Biochemist: The target is ribosomal-protein-alanine acetyltransferase from Sphingosinicella: MRHYRPVMIDDVPALAALMSRAFDPQYGEGWNGSQLLGTLAMSGTRAEIAVADGVPVGFALTRLAADDCELLLIAVDPSRSGQGIGTELLKRSIDLAKHAQVRRMFLEVRTGNNAARGLYERYGFICVGQRKDYYVGENHLRFDAMTMSLTL

The starting binder is a nanobody, numbered sequentially rather than by an antibody scheme: QVQLQESGGGLVQAGGSLRLSCAASEHTSNIRIVGWFRQAPGKEREFVAAIILRGGSTYYADSVKGRFTISRDNAKRTQYLQMSSLKPEDTAVYYCAAGGRRYLGYAGSFFDYWGQGTQVTVSS

Structural biologist: All the structures, and the binding outcomes judged from them, are computed rather than measured.

Biochemist: How do the binder mutations Y106I and S109N affect complex formation?

Structural biologist: It is predicted to be disfavoured, so the starting design remains the incumbent. In CDR3, I106 keeps the backbone hydrogen bond to target R46 but loses the ring's contact with target H99. N109 still meets target A41, without serine's hydrogen bond to its backbone. Either loss could matter.

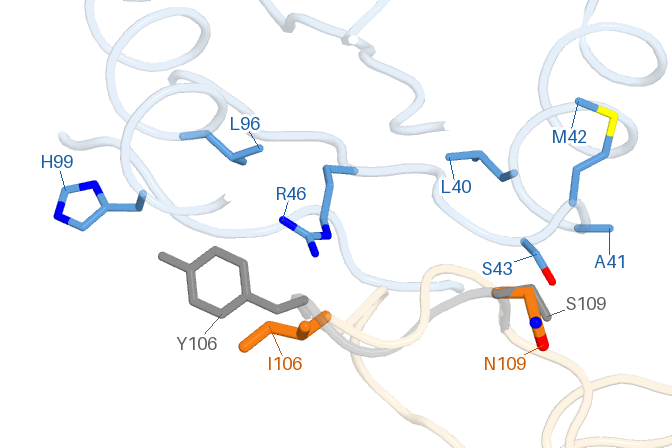
Y106I and S109N near target A41, R46 and H99, with old side chains gray, new ones orange and target residues blue. In every panel, a dashed line is a polar contact in that particular model; the text follows the consensus of the predictions, so the two can differ.

Biochemist: Is Y103P with S109V better, worse or the same?

Structural biologist: About the same, by prediction. Proline in CDR3 lies against target P6 and M8 as tyrosine does, while V109 trades target A41 for S43. Binder R102 loses its backbone bond to target I9, apparently at little net cost.

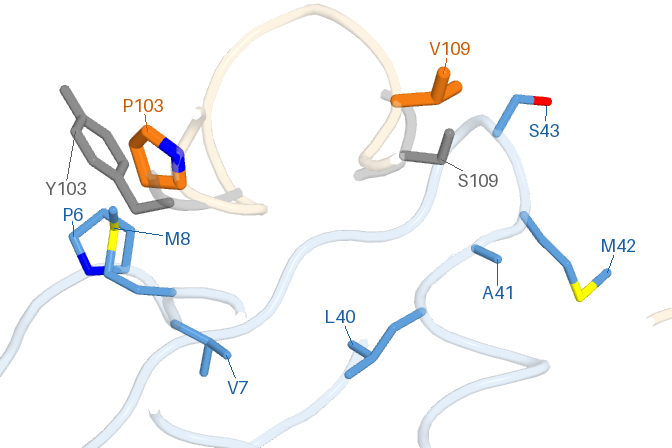
Y103P and S109V beside target P6, M8, A41 and S43.

Biochemist: What would you expect from I52N with Y59W?

Structural biologist: Expect weaker binding. In CDR2, I52 rests against target I9 and V12, whereas asparagine only grazes target D10. W59 keeps most of tyrosine's contacts, so I suspect the polar residue beside a hydrophobic patch, though this mutant cannot separate the two.

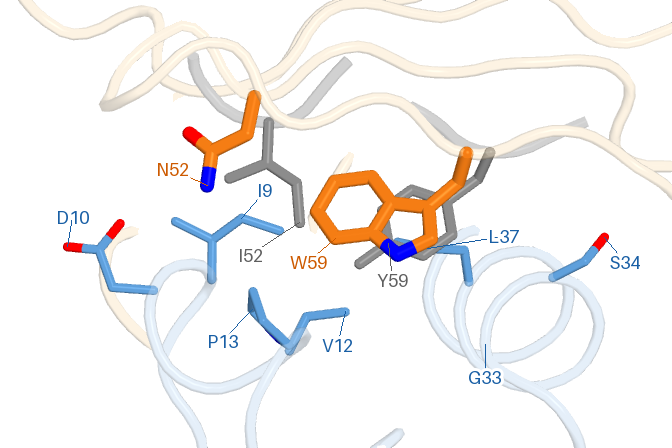
I52N and Y59W with target I9, D10, V12 and L37.

Biochemist: Is Y103E with G105A an improvement?

Structural biologist: No, predicted binding is neither better nor worse. Glutamate gives up tyrosine's contacts with target P6 and M8, and A105 loses glycine's backbone hydrogen bond to target R46. This stretch of CDR3 seems to contribute little here.

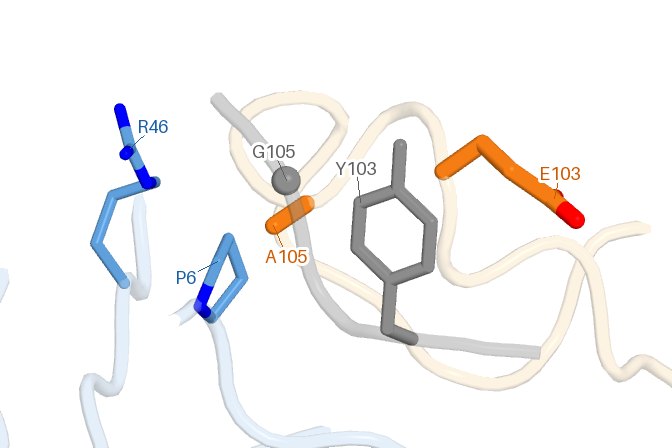
Y103E and G105A near target P6 and R46, with the old binder laid onto the new pose.

Biochemist: What do Y59M and G108D do to complex formation?

Structural biologist: They are predicted to disfavour it. Methionine retains target V12, G33 and L37 but not S34, which also loses its hydrogen bond to the backbone of binder Y60. D108 puts a charge near the target's loop around G44 without making firm contact. Either could be responsible.

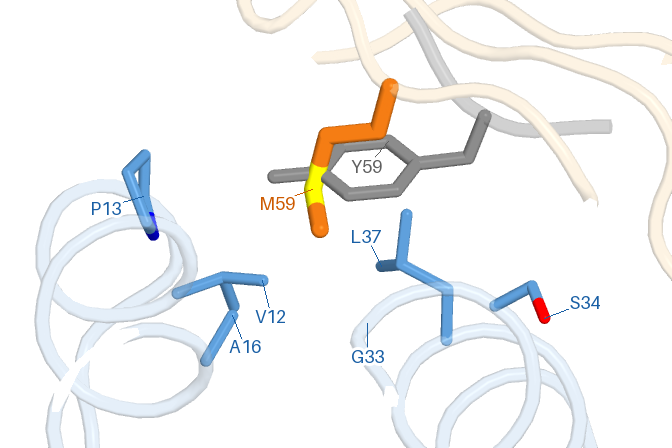
Y59M among target V12, G33, S34 and L37.

Biochemist: How does A107V with G108P compare with the incumbent?

Structural biologist: Worse, in the prediction. Before and after, these CDR3 residues only skim the target around G44 to R46, so contacts don't explain it. Proline may restrict a backbone that needs glycine's freedom.

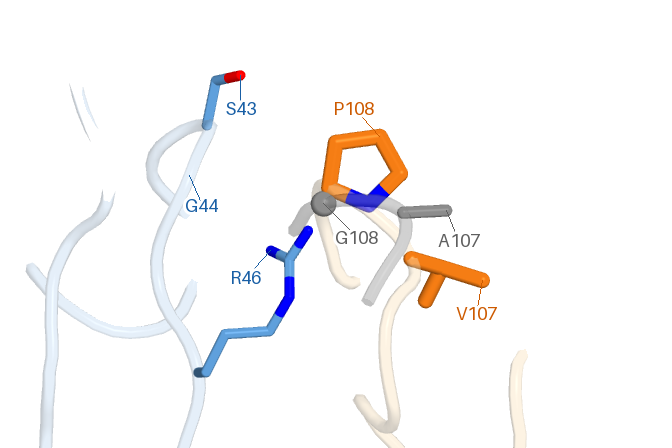
A107V and G108P near target S43, G44 and R46.

Biochemist: What should I expect from I33V with Y59A?

Structural biologist: Expect much weaker binding. In CDR1, the shorter V33 reaches target I9 but no longer L37. A59 loses the ring's contacts with target V12 and G33. Trimming both side chains probably leaves this largely nonpolar surface poorly covered.

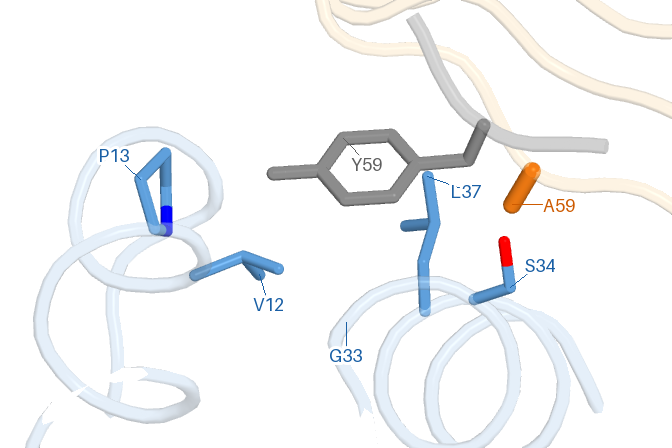
Y59A with target V12, G33, S34 and L37.

Biochemist: Does Y59F with F111L improve binding?

Structural biologist: No, modelled binding is about level. F59 still covers target V12, G33 and L37, exchanging S34 for P13, which suggests the hydroxyl is dispensable. In CDR3, L111 only brushes target A41, where phenylalanine sits snugly.

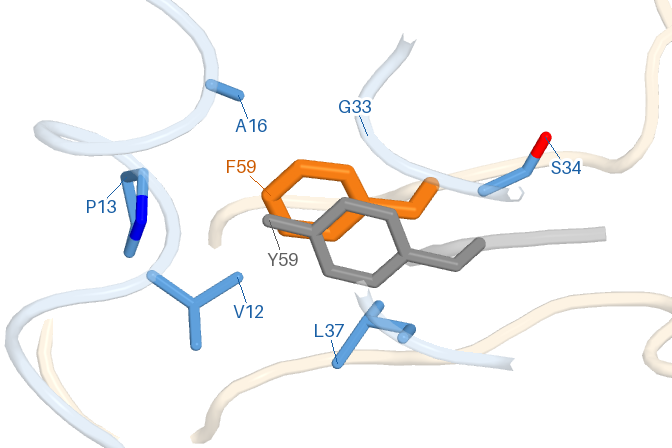
Y59F with target V12, P13, G33, S34 and L37.

Biochemist: Predict the effect of I52S alone on complex formation.

Structural biologist: It is predicted to be disfavoured. Serine loses isoleucine's hold on target I9 and V12, and contacts from binder R54 and R102 lapse too. This isolates position 52, which appears to need hydrophobic bulk.

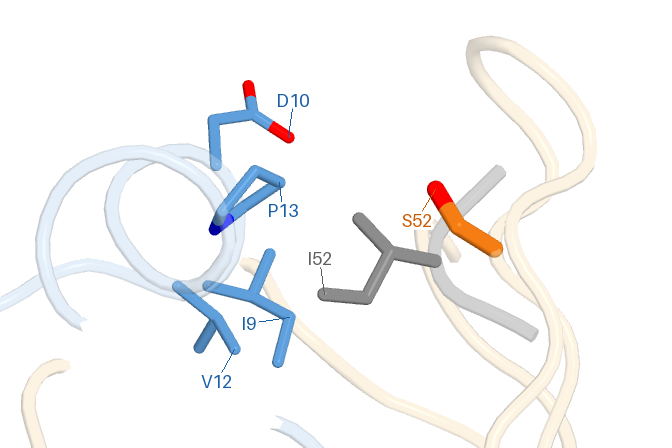
I52S beside target I9, D10, V12 and P13.

Biochemist: Is R32Y better, worse or the same?

Structural biologist: The same, roughly, as computed. Either CDR1 side chain leans on target I9. Binder R102 gains a salt bridge to target D10 but leaves target M8, and such exchanges may cancel.

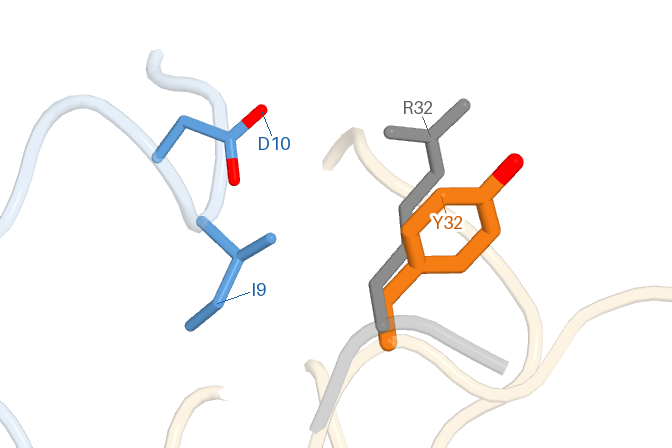
R32Y beside target I9 and D10.

Biochemist: What would you expect with R101P and F111Y?

Structural biologist: Expect stronger binding; this mutant becomes the incumbent. Position 101 hardly meets the target as either residue, and Y111 keeps the contact with target A41. The gains lie elsewhere in CDR3: Y103 reaches target R46, and Y106 forms a backbone bond with target G44, although R102 loses its bond to target I9. Proline may favour a different loop shape, but neither mutation is tested alone.

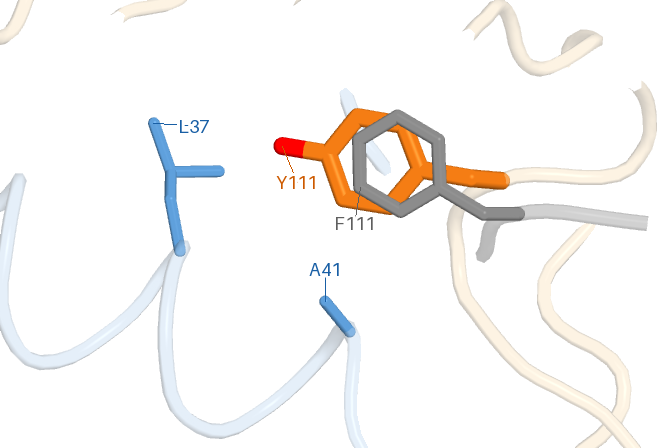
F111Y with target L37 and A41.

Biochemist: Is Y103P an improvement on this background?

Structural biologist: No, predicted binding is essentially unchanged. Y103 now touches target L40 and R46 and hydrogen-bonds to the target backbone at T45 and R46. Proline instead meets target P6 and M8, while binder L104 picks up target V7, T45 and R46, which plausibly compensates.

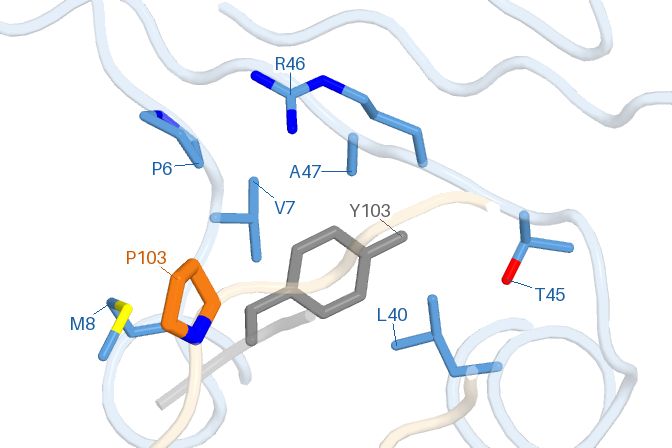
Y103P with target P6, M8, L40, T45 and R46.

Biochemist: How does complex formation respond to I52P with Y106H?

Structural biologist: It is predicted to be strongly disfavoured. In the incumbent, I52 covers target I9, V12 and P13, and Y106 lies along target G44 to R46 and hydrogen-bonds to target T62. The mutant cannot be placed reliably, so its contacts are unknown. Proline might distort CDR2, or histidine might fill tyrosine's site poorly.

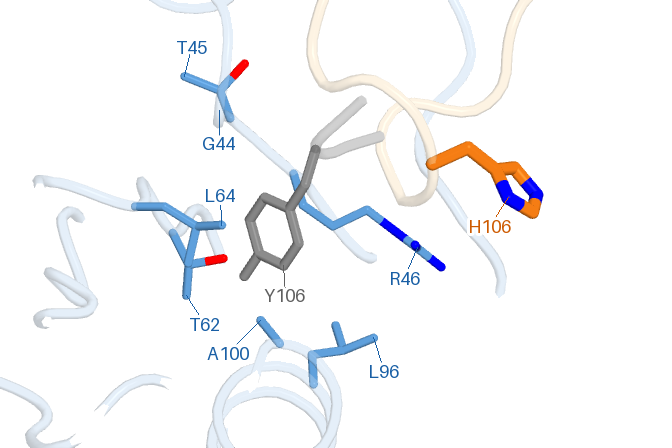
Y106H near target G44, R46 and T62, with the mutant laid onto the earlier design's pose.

Biochemist: Where does R32G with Y103F stand against the incumbent?

Structural biologist: Worse, by prediction. Glycine removes the salt bridge that R32 now makes with target D10, and most of its contact with target I9. F103, lacking the hydroxyl, loses the bonds to target T45 and R46, and binder Y106 loses target G44. Since proline is tolerated at 103, I lean toward blaming R32G, without proof.

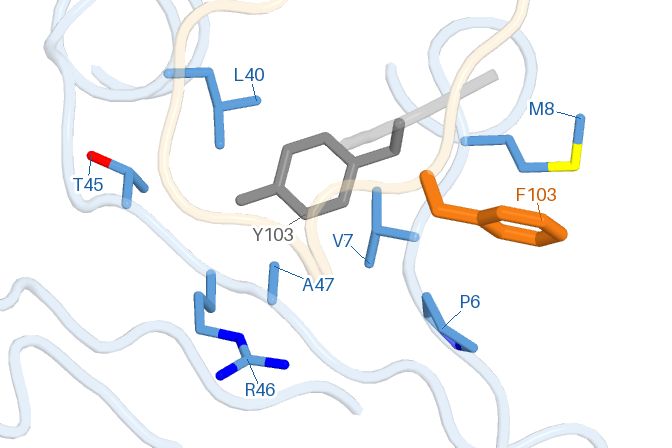
Y103F with target P6, M8, T45 and R46.

Biochemist: What do you expect from I33L?

Structural biologist: Expect stronger binding, and it is carried forward. Leucine touches target I9 and L37, as isoleucine does, but binder Y111 now hydrogen-bonds to the backbone of target L37 and contacts target L40. Moving the side-chain branch may let neighbours settle closer.

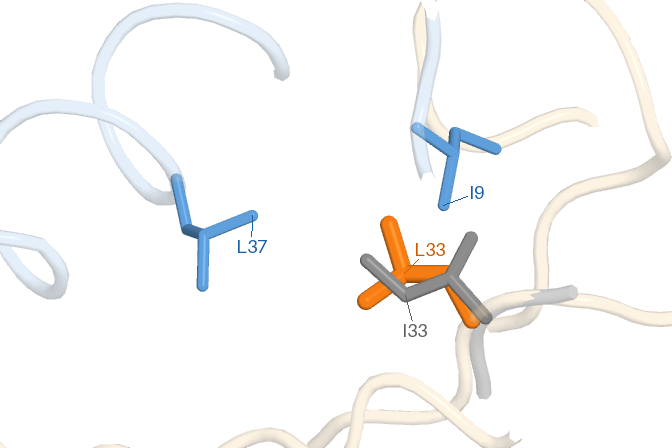
I33L with target I9 and L37.

Biochemist: Does G99L represent an improvement?

Structural biologist: No, a large predicted regression. Leucine makes fuller contact with target I9 than this CDR3 glycine does, but binder Y106 loses its close fit against target G44, T45 and R46. The added bulk probably displaces the loop.

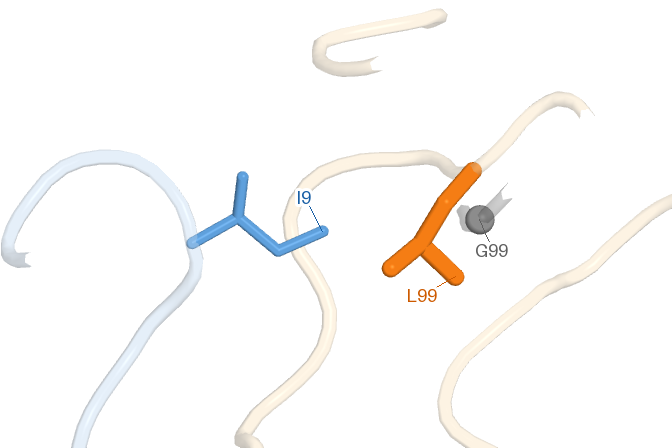
G99L beside target I9.

Biochemist: What do L104G and F110Y mean for complex formation?

Structural biologist: It is predicted to be favoured, giving a new incumbent. Position 104 has no stable target contact either way. Y110 keeps target V7, I9 and L40, gives up M8, V12 and L37, and adds a hydrogen bond to the V7 backbone. Binder P101 gains a backbone bond with target I9, while binder Y106 loses contacts. The hydroxyl may anchor CDR3 and glycine may relax it, but their shares are unresolved.

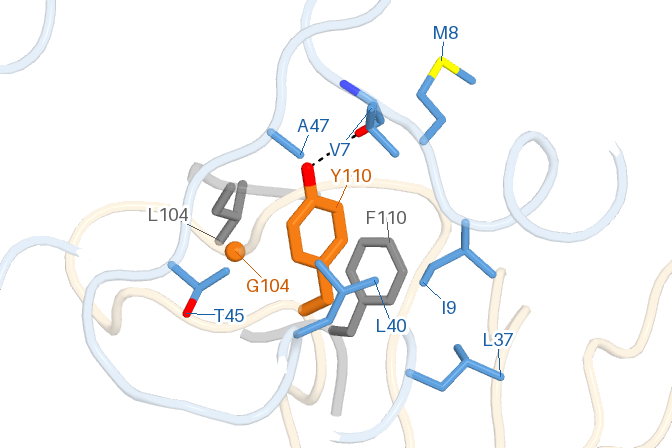
L104G and F110Y with target V7, I9, L37 and L40.

Biochemist: Is I52T with Y110L better, worse or the same?

Structural biologist: Far worse, as modelled. Threonine lets go of target I9, V12 and P13, echoing the other polar replacements at 52. L110 retains target I9 and L40 but loses V7, hydrogen bond included. New bonds from binder Y103 to target T45 and R46 evidently don't compensate.

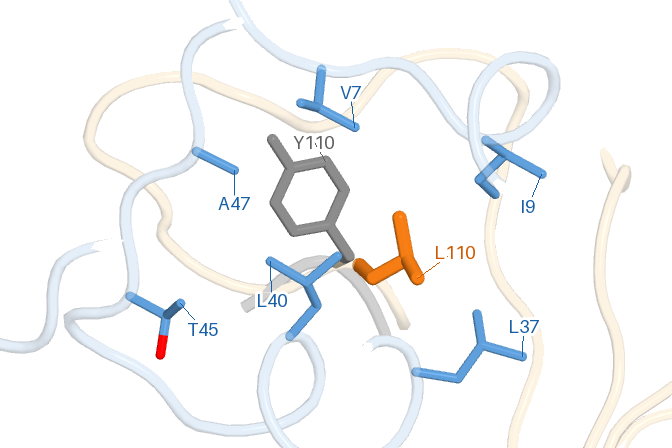
Y110L with target V7, I9 and L40.

Biochemist: Which design is best overall?

Structural biologist: The one carrying I33L, R101P, L104G, F110Y and F111Y. It is predicted to bind far better than the start, with a confidently modelled interface.

Its sequence is: QVQLQESGGGLVQAGGSLRLSCAASEHTSNIRLVGWFRQAPGKEREFVAAIILRGGSTYYADSVKGRFTISRDNAKRTQYLQMSSLKPEDTAVYYCAAGGPRYGGYAGSYYDYWGQGTQVTVSS

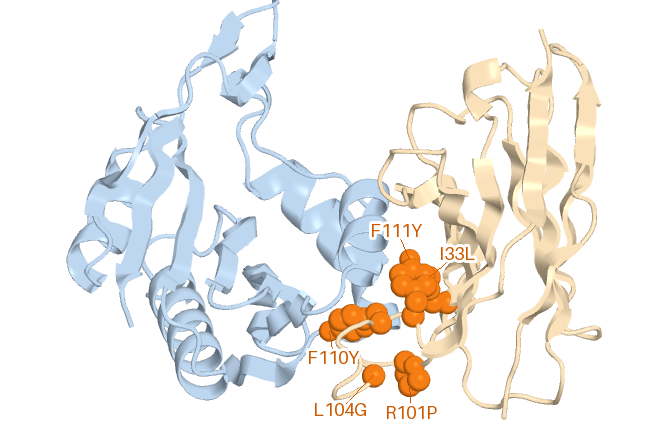
The whole final complex, with the target pale blue, the binder pale orange and side chains that differ from the start as orange spheres.

Biochemist: What does this target want from a binder?

Structural biologist: The predictions favour hydrophobic cover over target I9, V12, L37, L40 and A41. On the binder, that means leucine at 33, isoleucine at 52 and tyrosine or phenylalanine at 59, supported by framework F37, F47 and W114. Binder R32 and R54 form salt bridges with target D10, though tyrosine is tolerated at 32 in the starting design.

In CDR3, they favour tyrosines at 110 and 111, which combine ring contacts with hydrogen bonds to the target backbone at V7 and L37. These arrive paired with G104 and P101, so the credit belongs to the pairs. Position 103 is comparatively permissive.

They argue against small polar residues at 52 and bulk at 99. Less certainly, because the evidence comes from paired mutations, they also disfavour proline at 52, removing the ring at 59, glycine at 32, and replacing Y106 or G108.